Target, a bacterial molybdopterin synthase sulfur carrier subunit: MKTIKIRYFAMLREETGKDWEDLKTNASNLVELFDELKGLYHFSLPREALRAAVNNSFCDWQEQLVDGSEVVLVPPVAGG

Starting design, a 93-residue minibinder: PSSIFTFAAIVKKGKEYYFLIGDYDKETDEDDAALLKANNAKLIAEMAKFVKGSPAFDSGGPIITVDEDMTLEEIKETISRRFIELSLELLAQ

Here is the predicted structure of the unmutated complex.
């Protein structure tokens, strides 16, 4: 069990209703994390439409998560 | 909601590239932004697709070059403020 901070922007902020959250999770990597979040919030976009960063650096979806990781999910920002 | 203005830009600091993404809520006058390091040029080109349709800066277009001496927090605050000021000027149109 680890606690991670997740920050939301653009349409993800609208879909979650949150600027950020601390999430207690057993997810080992970003793929597992995204699957958990999609179950909580029913995101409209698939993982392939997003980019992800851990601790302010872009990474691939297999990036491992540790306690205290800060995650940002970046959706398309068309129109803005 | 219609009160949120989302902004994004690619930032060049020396040899390093970053992606800035932020939201400004004009009803609460609150903003938040993230400055995310891009580790290679292919990733920068991919991220440019995510800023398509964003307002362009007069002086910089989609890539903003900043002084190497600026801290990442100074960069985030300065660029976010410029986007927010621009968005407020456009609302009067």

The site on the target is a hydrophobic surface formed by Phe9, Phe58, Val72, Val74 and the tail residues Pro75 to Val77, bordered by Arg7, Arg13 and Arg51. The binder covers it with three strands and a helix. All structures and binding outcomes here are computational estimates, not measurements. Each design is made from, and compared with, the best so far, called the incumbent.

## Design 1: positions 21, 43, 51

The binder's substitutions are Ile21 to Trp, Leu43 to Phe and Val51 to Tyr. The original residues meet target Phe9, Phe58 and, marginally, Val77, respectively. The combination is predicted to be strongly deleterious. Trp21 and Tyr51 both spread over the target's tail, while binder Phe19 loses target Val74. The added bulk may disturb the fit despite the new contacts.

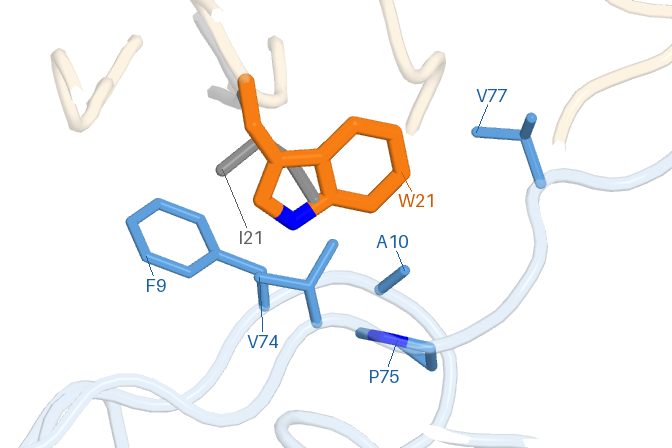
Ile21 to Trp, with the old side chain gray, the new one orange, and target Phe9, Ala10, Val74, Pro75 and Val77 blue. Each close-up shows one of several predicted models, with close polar atoms joined by dashes; only those that persist from model to model count as bonds in the text.

## Design 2: positions 23, 33, 50, 52

Asp23 to Ile replaces the salt-bridge partner of target Arg13, and Phe50 to Ile replaces a ring lying against target Arg51, Pro75 and Pro76. Ala33 to Lys and Lys52 to Arg accompany them. The predicted effect is strongly deleterious, and no reliable pose emerges. Losing an acid and adding a lysine near the target's arginines plausibly contributes.

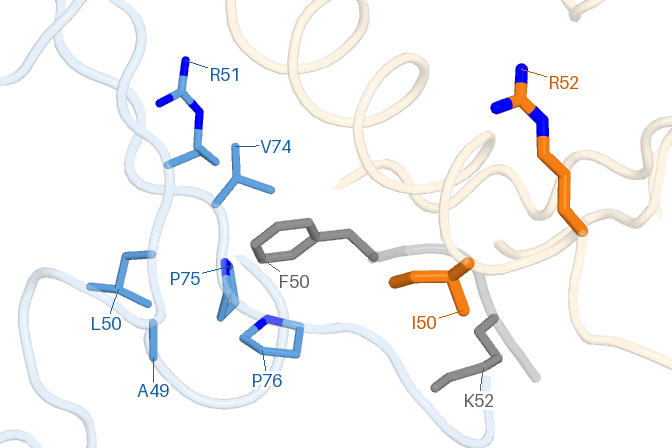
Phe50 to Ile and Lys52 to Arg, overlaid on the earlier pose near target Arg51, Pro75 and Pro76.

## Design 3: positions 32, 37, 49, 53

This design combines Asp32 to Thr, Lys37 to Pro, Lys49 to Pro and Gly53 to Asn. Asp32 pairs with target Arg7, and Lys37 makes backbone hydrogen bonds with target Asn56 and Phe58. The set is predicted to be neutral. Thr32 hydrogen-bonds to Arg7, perhaps standing in for the salt bridge. Pro37 still touches Asn56 but gives up the backbone bonds.

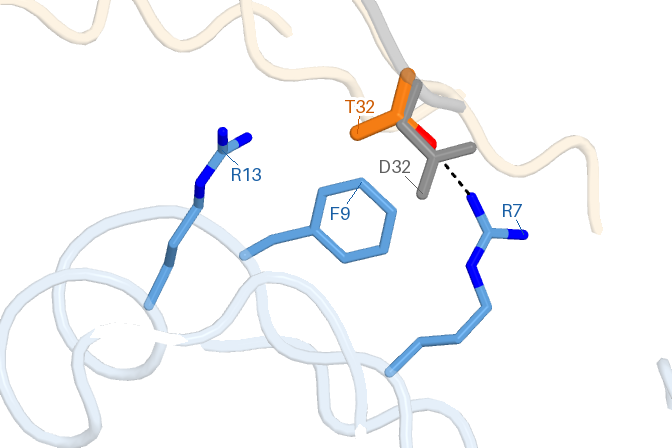
Asp32 to Thr beside target Arg7, Phe9 and Arg13.

## Design 4: positions 6, 39, 43, 50

The changes are Thr6 to Ser, Asn39 to Pro, Leu43 to Met and Phe50 to Met. Thr6 touches target Ala10 and Val77, Asn39 and Leu43 engage target Phe58, and Phe50 lies against the tail. Together they are predicted to be beneficial, and all four carry forward. Met50 keeps the ring's contacts and adds target Leu50 and Val74. Pro39 rests on Phe58, and Met43 also reaches target Cys59. Flexible methionines may follow this surface more closely, though no substitution can be credited alone.

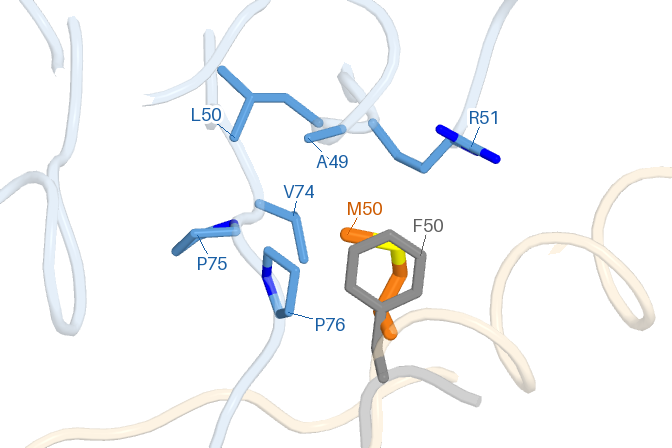
Phe50 to Met among target Leu50, Arg51, Val74, Pro75 and Pro76.

## Design 5: positions 7, 33, 37, 46

Glu46 to Lys reverses the charge paired with target Arg51. Ala33 to Glu and Lys37 to Glu alter residues that bond to the target through their backbones, and Phe7 to Leu alters one grazing target Val77. The design is predicted to be strongly deleterious and cannot be placed with confidence. Repulsion between Lys46 and Arg51 is one likely cause.

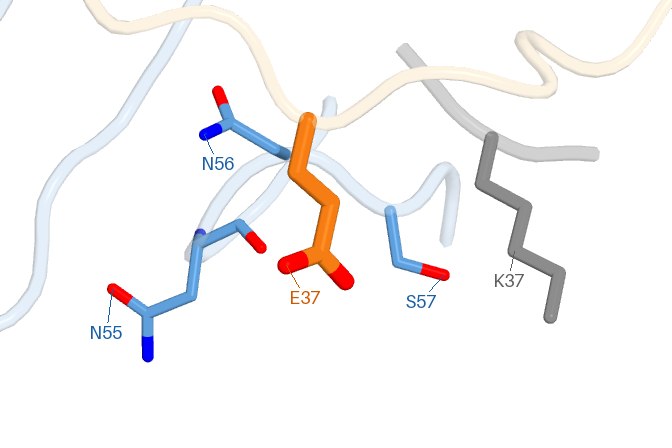
Lys37 to Glu, overlaid on the earlier pose beside target Asn55, Asn56 and Ser57.

## Design 6: positions 5, 25, 39

Phe5 to Tyr, Asp25 to Glu and Pro39 to Ala affect contacts with target Gly80, Arg13 (a faint one) and Phe58, respectively. The prediction is strongly deleterious, with no dependable pose. Proline may help shape its loop, but the contacts do not explain so large an effect.

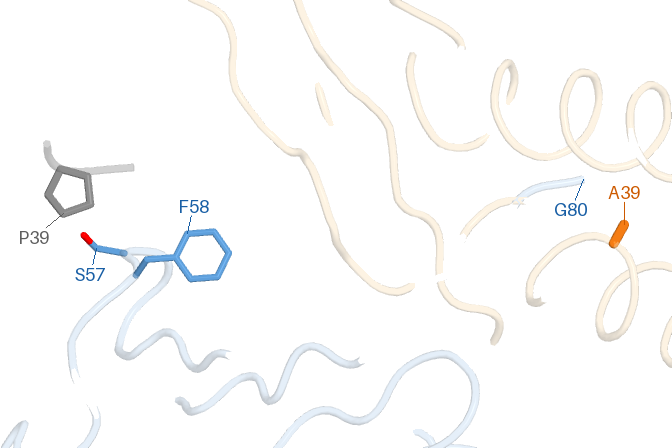
Pro39 to Ala, overlaid on the earlier pose near target Ser57, Phe58 and Gly80.

## Design 7: positions 2, 47, 55, 90

Here the substitutions are Ser2 to Tyr, Met47 to Arg, Pro55 to Thr and Leu90 to Tyr. Ser2 hydrogen-bonds to target Glu14, Met47 touches target Phe58, and Pro55 meets the target's terminal glycines. The result is predicted to be deleterious. The Glu14 bond disappears, and Arg47 leaves Phe58 to sit beside target Arg51, where the like charges probably repel.

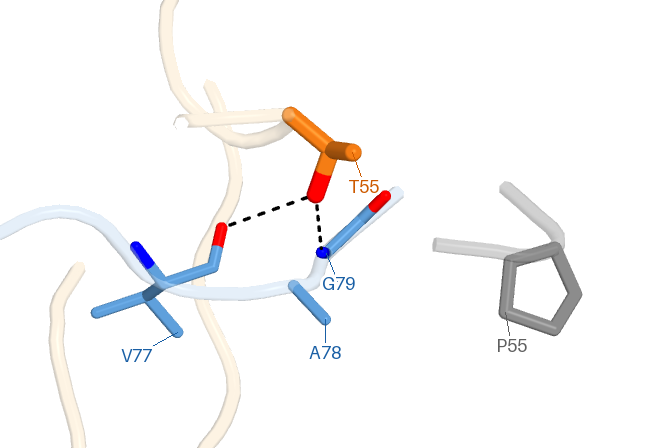
Pro55 to Thr near target Val77, Ala78 and Gly79, with the old binder overlaid on the new pose.

## Design 8: positions 4, 7, 37, 52

Ile4 to Met and Phe7 to Ile change peripheral residues, Lys37 to His a backbone-bonded one, and Lys52 to Arg one touching target Pro76. In combination they are predicted to be deleterious. His37 keeps the backbone bonds and Met4 meets target Arg13, while Arg52 disengages and binder Ser2 loses target Glu14. These scattered changes reveal no clear cause.

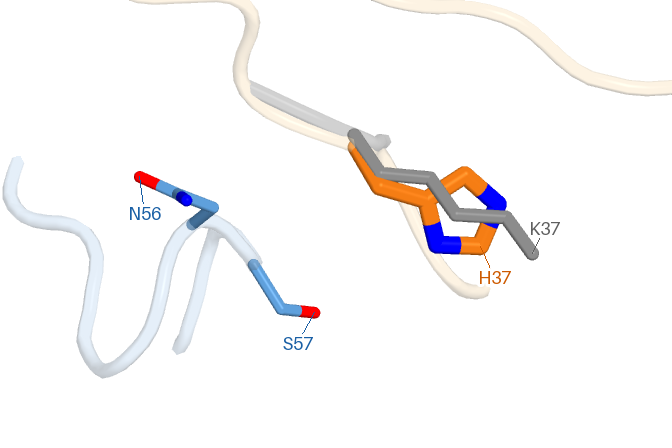
Lys37 to His beside target Asn56 and Ser57.

## Design 9: positions 19, 21, 36, 37

Phe19 to Trp, Ile21 to Glu, Leu36 to Ala and Lys37 to Arg all fall in the strands. Phe19 touches target Phe58 and Val74, Ile21 touches target Phe9 and Val77, and Leu36 nestles among target Ala53, Asn56, Phe58 and Val72. A strongly deleterious effect is predicted, without a trustworthy pose. Placing a charge against nonpolar groups while shortening Leu36 probably undermines the hydrophobic centre.

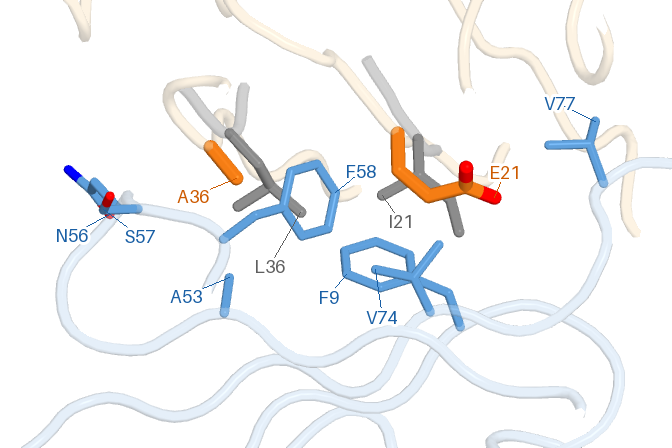
Leu36 to Ala and Ile21 to Glu with target Phe9, Ala53, Phe58 and Val77.

## Design 10: positions 34, 39, 50, 90

This design makes the changes Ala34 to Val, Pro39 to Asn, Met50 to Ser and Leu90 to His. The first three sit against target Phe9, Phe58 and the tail, respectively. It is predicted to be deleterious. Ser50 retains the backbone bond to target Val77 but none of methionine's packing, and Asn39 only brushes Phe58. Lost nonpolar contact is the likely cost.

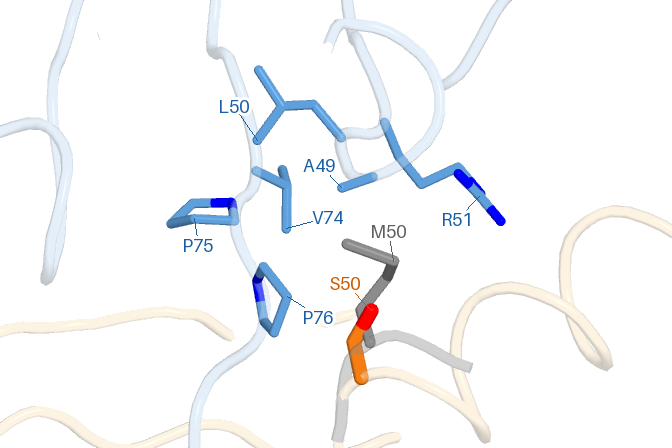
Met50 to Ser with target Leu50, Arg51, Val74, Pro75 and Pro76.

## Design 11: positions 5, 47, 90

Phe5 to Arg and Met47 to Ile replace residues touching target Gly80 and Phe58, respectively, while Leu90 to Ile lies outside the interface. The predicted outcome is neutral. Ile47 preserves the Phe58 contact, suggesting that another aliphatic side chain serves here. Arg5 lets go of Gly80, a contact that appears dispensable.

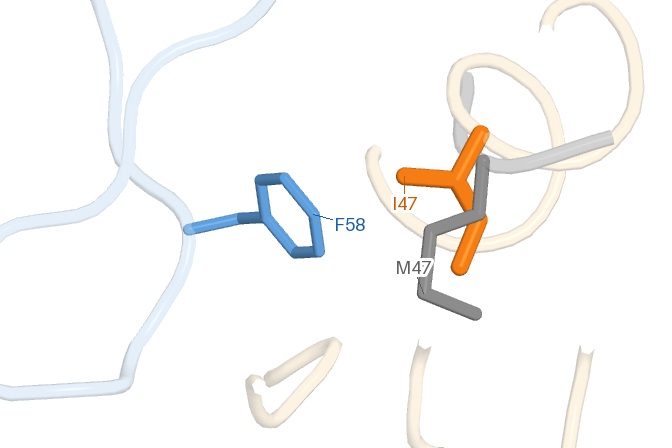
Met47 to Ile beside target Phe58.

## Design 12: positions 19, 36, 86

Phe19 to Val and Leu36 to Glu alter two neighbours of target Phe58, and Leu86 to Ala alters a residue skimming target Gly80. The trio is predicted to be strongly deleterious. Val19 no longer reaches target Val74. Glu36 bonds to the backbone of target Asn56 but loses target Val72, and that bond probably cannot repay the cost of burying a carboxylate.

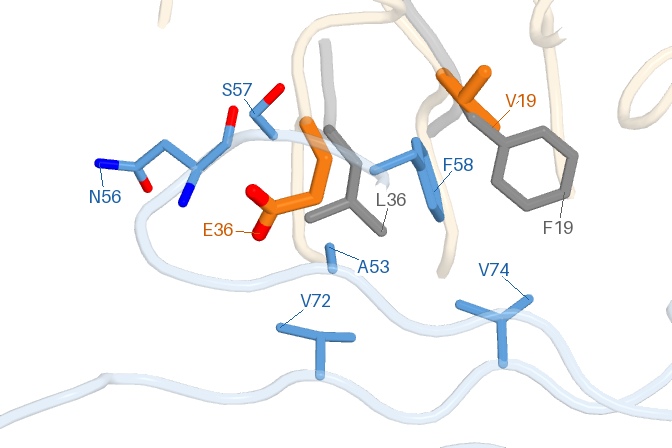
Leu36 to Glu and Phe19 to Val with target Asn56, Phe58, Val72 and Val74.

## Design 13: positions 22, 36, 49, 86

Leu36 to Gln, in the patch around target Ala53 and Val72, comes with three peripheral substitutions: Gly22 to Leu, Lys49 to Arg and Leu86 to Asn. This set is predicted to be deleterious. Gln36 keeps leucine's partners and adds hydrogen bonds to the backbone of target Asn56 and Ser57. Stripping water from its amide may outweigh those gains, although the other changes could contribute.

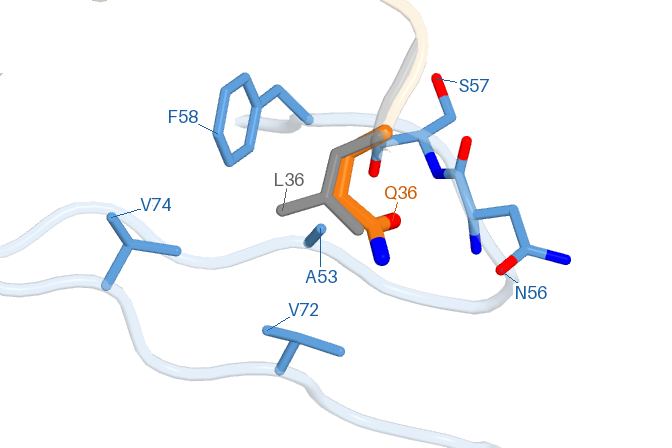
Leu36 to Gln among target Ala53, Asn56, Ser57, Phe58 and Val72.

## Design 14: positions 23, 39, 43, 52

The substitutions are Asp23 to Phe, Pro39 to Ala, Met43 to Ile and Lys52 to Glu. Asp23 bonds to target Arg13 and the backbone of target Ala10, Pro39 and Met43 touch target Phe58, and Lys52 touches target Pro76. The effect is predicted to be strongly deleterious, leaving the pose uncertain. Phenylalanine cannot make aspartate's polar bonds, a plausible cause, but Ala39, shared with design 6, is also suspect.

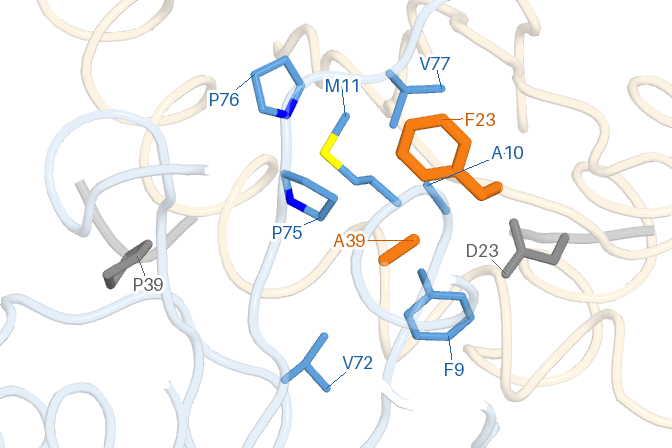
Asp23 to Phe and Pro39 to Ala, overlaid on the earlier pose with target Phe9, Ala10 and Met11.

## Design 15: positions 52, 53, 76

Lys52 to Glu, beside target Pro76, now comes with Gly53 to Ala and Lys76 to Ala, at positions with little or no target contact. These are predicted to be neutral. None of the new residues steadily touches the target, though binder Lys42 gains a salt bridge to target Asp60. Glu52 alone is therefore unlikely to explain design 14.

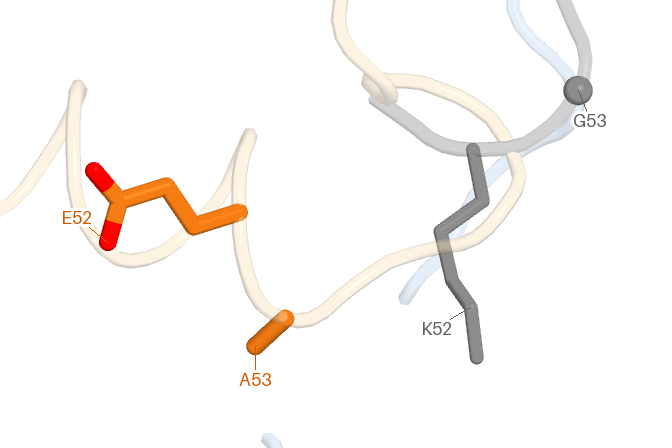
Lys52 to Glu and Gly53 to Ala, with the old binder overlaid on the new pose.

## Design 16: positions 38, 51, 85

Ala38 to Ile and Val51 to Ala replace residues that only graze target Phe58 and Val77, respectively, and Glu85 to Asn lies off the interface. The design is predicted to be beneficial and becomes the incumbent. Ile38 settles against Phe58, and binder Gly53 gains a backbone hydrogen bond with Val77. Ala51 makes no steady contact, but its smaller size may let the target's tail approach. The individual contributions remain unresolved.

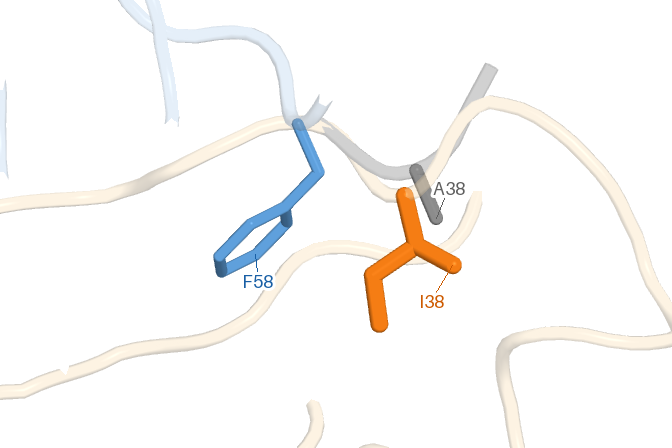
Ala38 to Ile beside target Phe58.

## What the target asks of a binder

The best design overall is design 16, which retains the substitutions of design 4: PSSIFSFAAIVKKGKEYYFLIGDYDKETDEDDAALLKIPNAKMIAEMAKMAKGSPAFDSGGPIITVDEDMTLEEIKETISRRFINLSLELLAQ

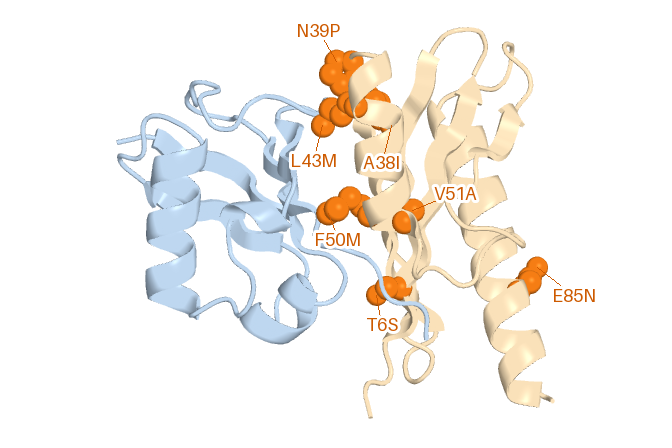
The whole final complex, with the target pale blue, the binder pale orange, and the side chains that differ from the starting design as orange spheres.

The predictions favor nonpolar side chains of fitting size at the centre. Binder Phe19, Ile21 and Leu36 together cover target Phe9, Phe58, Val72 and Val74. Binder Ile38, Pro39, Met43 and Met47 (or Ile47) surround Phe58. Along the target's tail, the preferred arrangement has a flexible Met50, a small residue at 51, and backbone bonds from Met50 and Gly53 to target Val77.

At the rim, they favor binder Asp23 and Glu46 opposite target Arg13 and Arg51, and an acid or hydrogen-bonding residue at 32 opposite target Arg7. They disfavor designs with polar residues at binder positions 21, 36 or 50, hydrophobic ones at 23, positive charges at 46 or 47, alanine at 39, or aromatics at 21, 43 and 51 together. Because every design changes several residues, each preference remains an inference.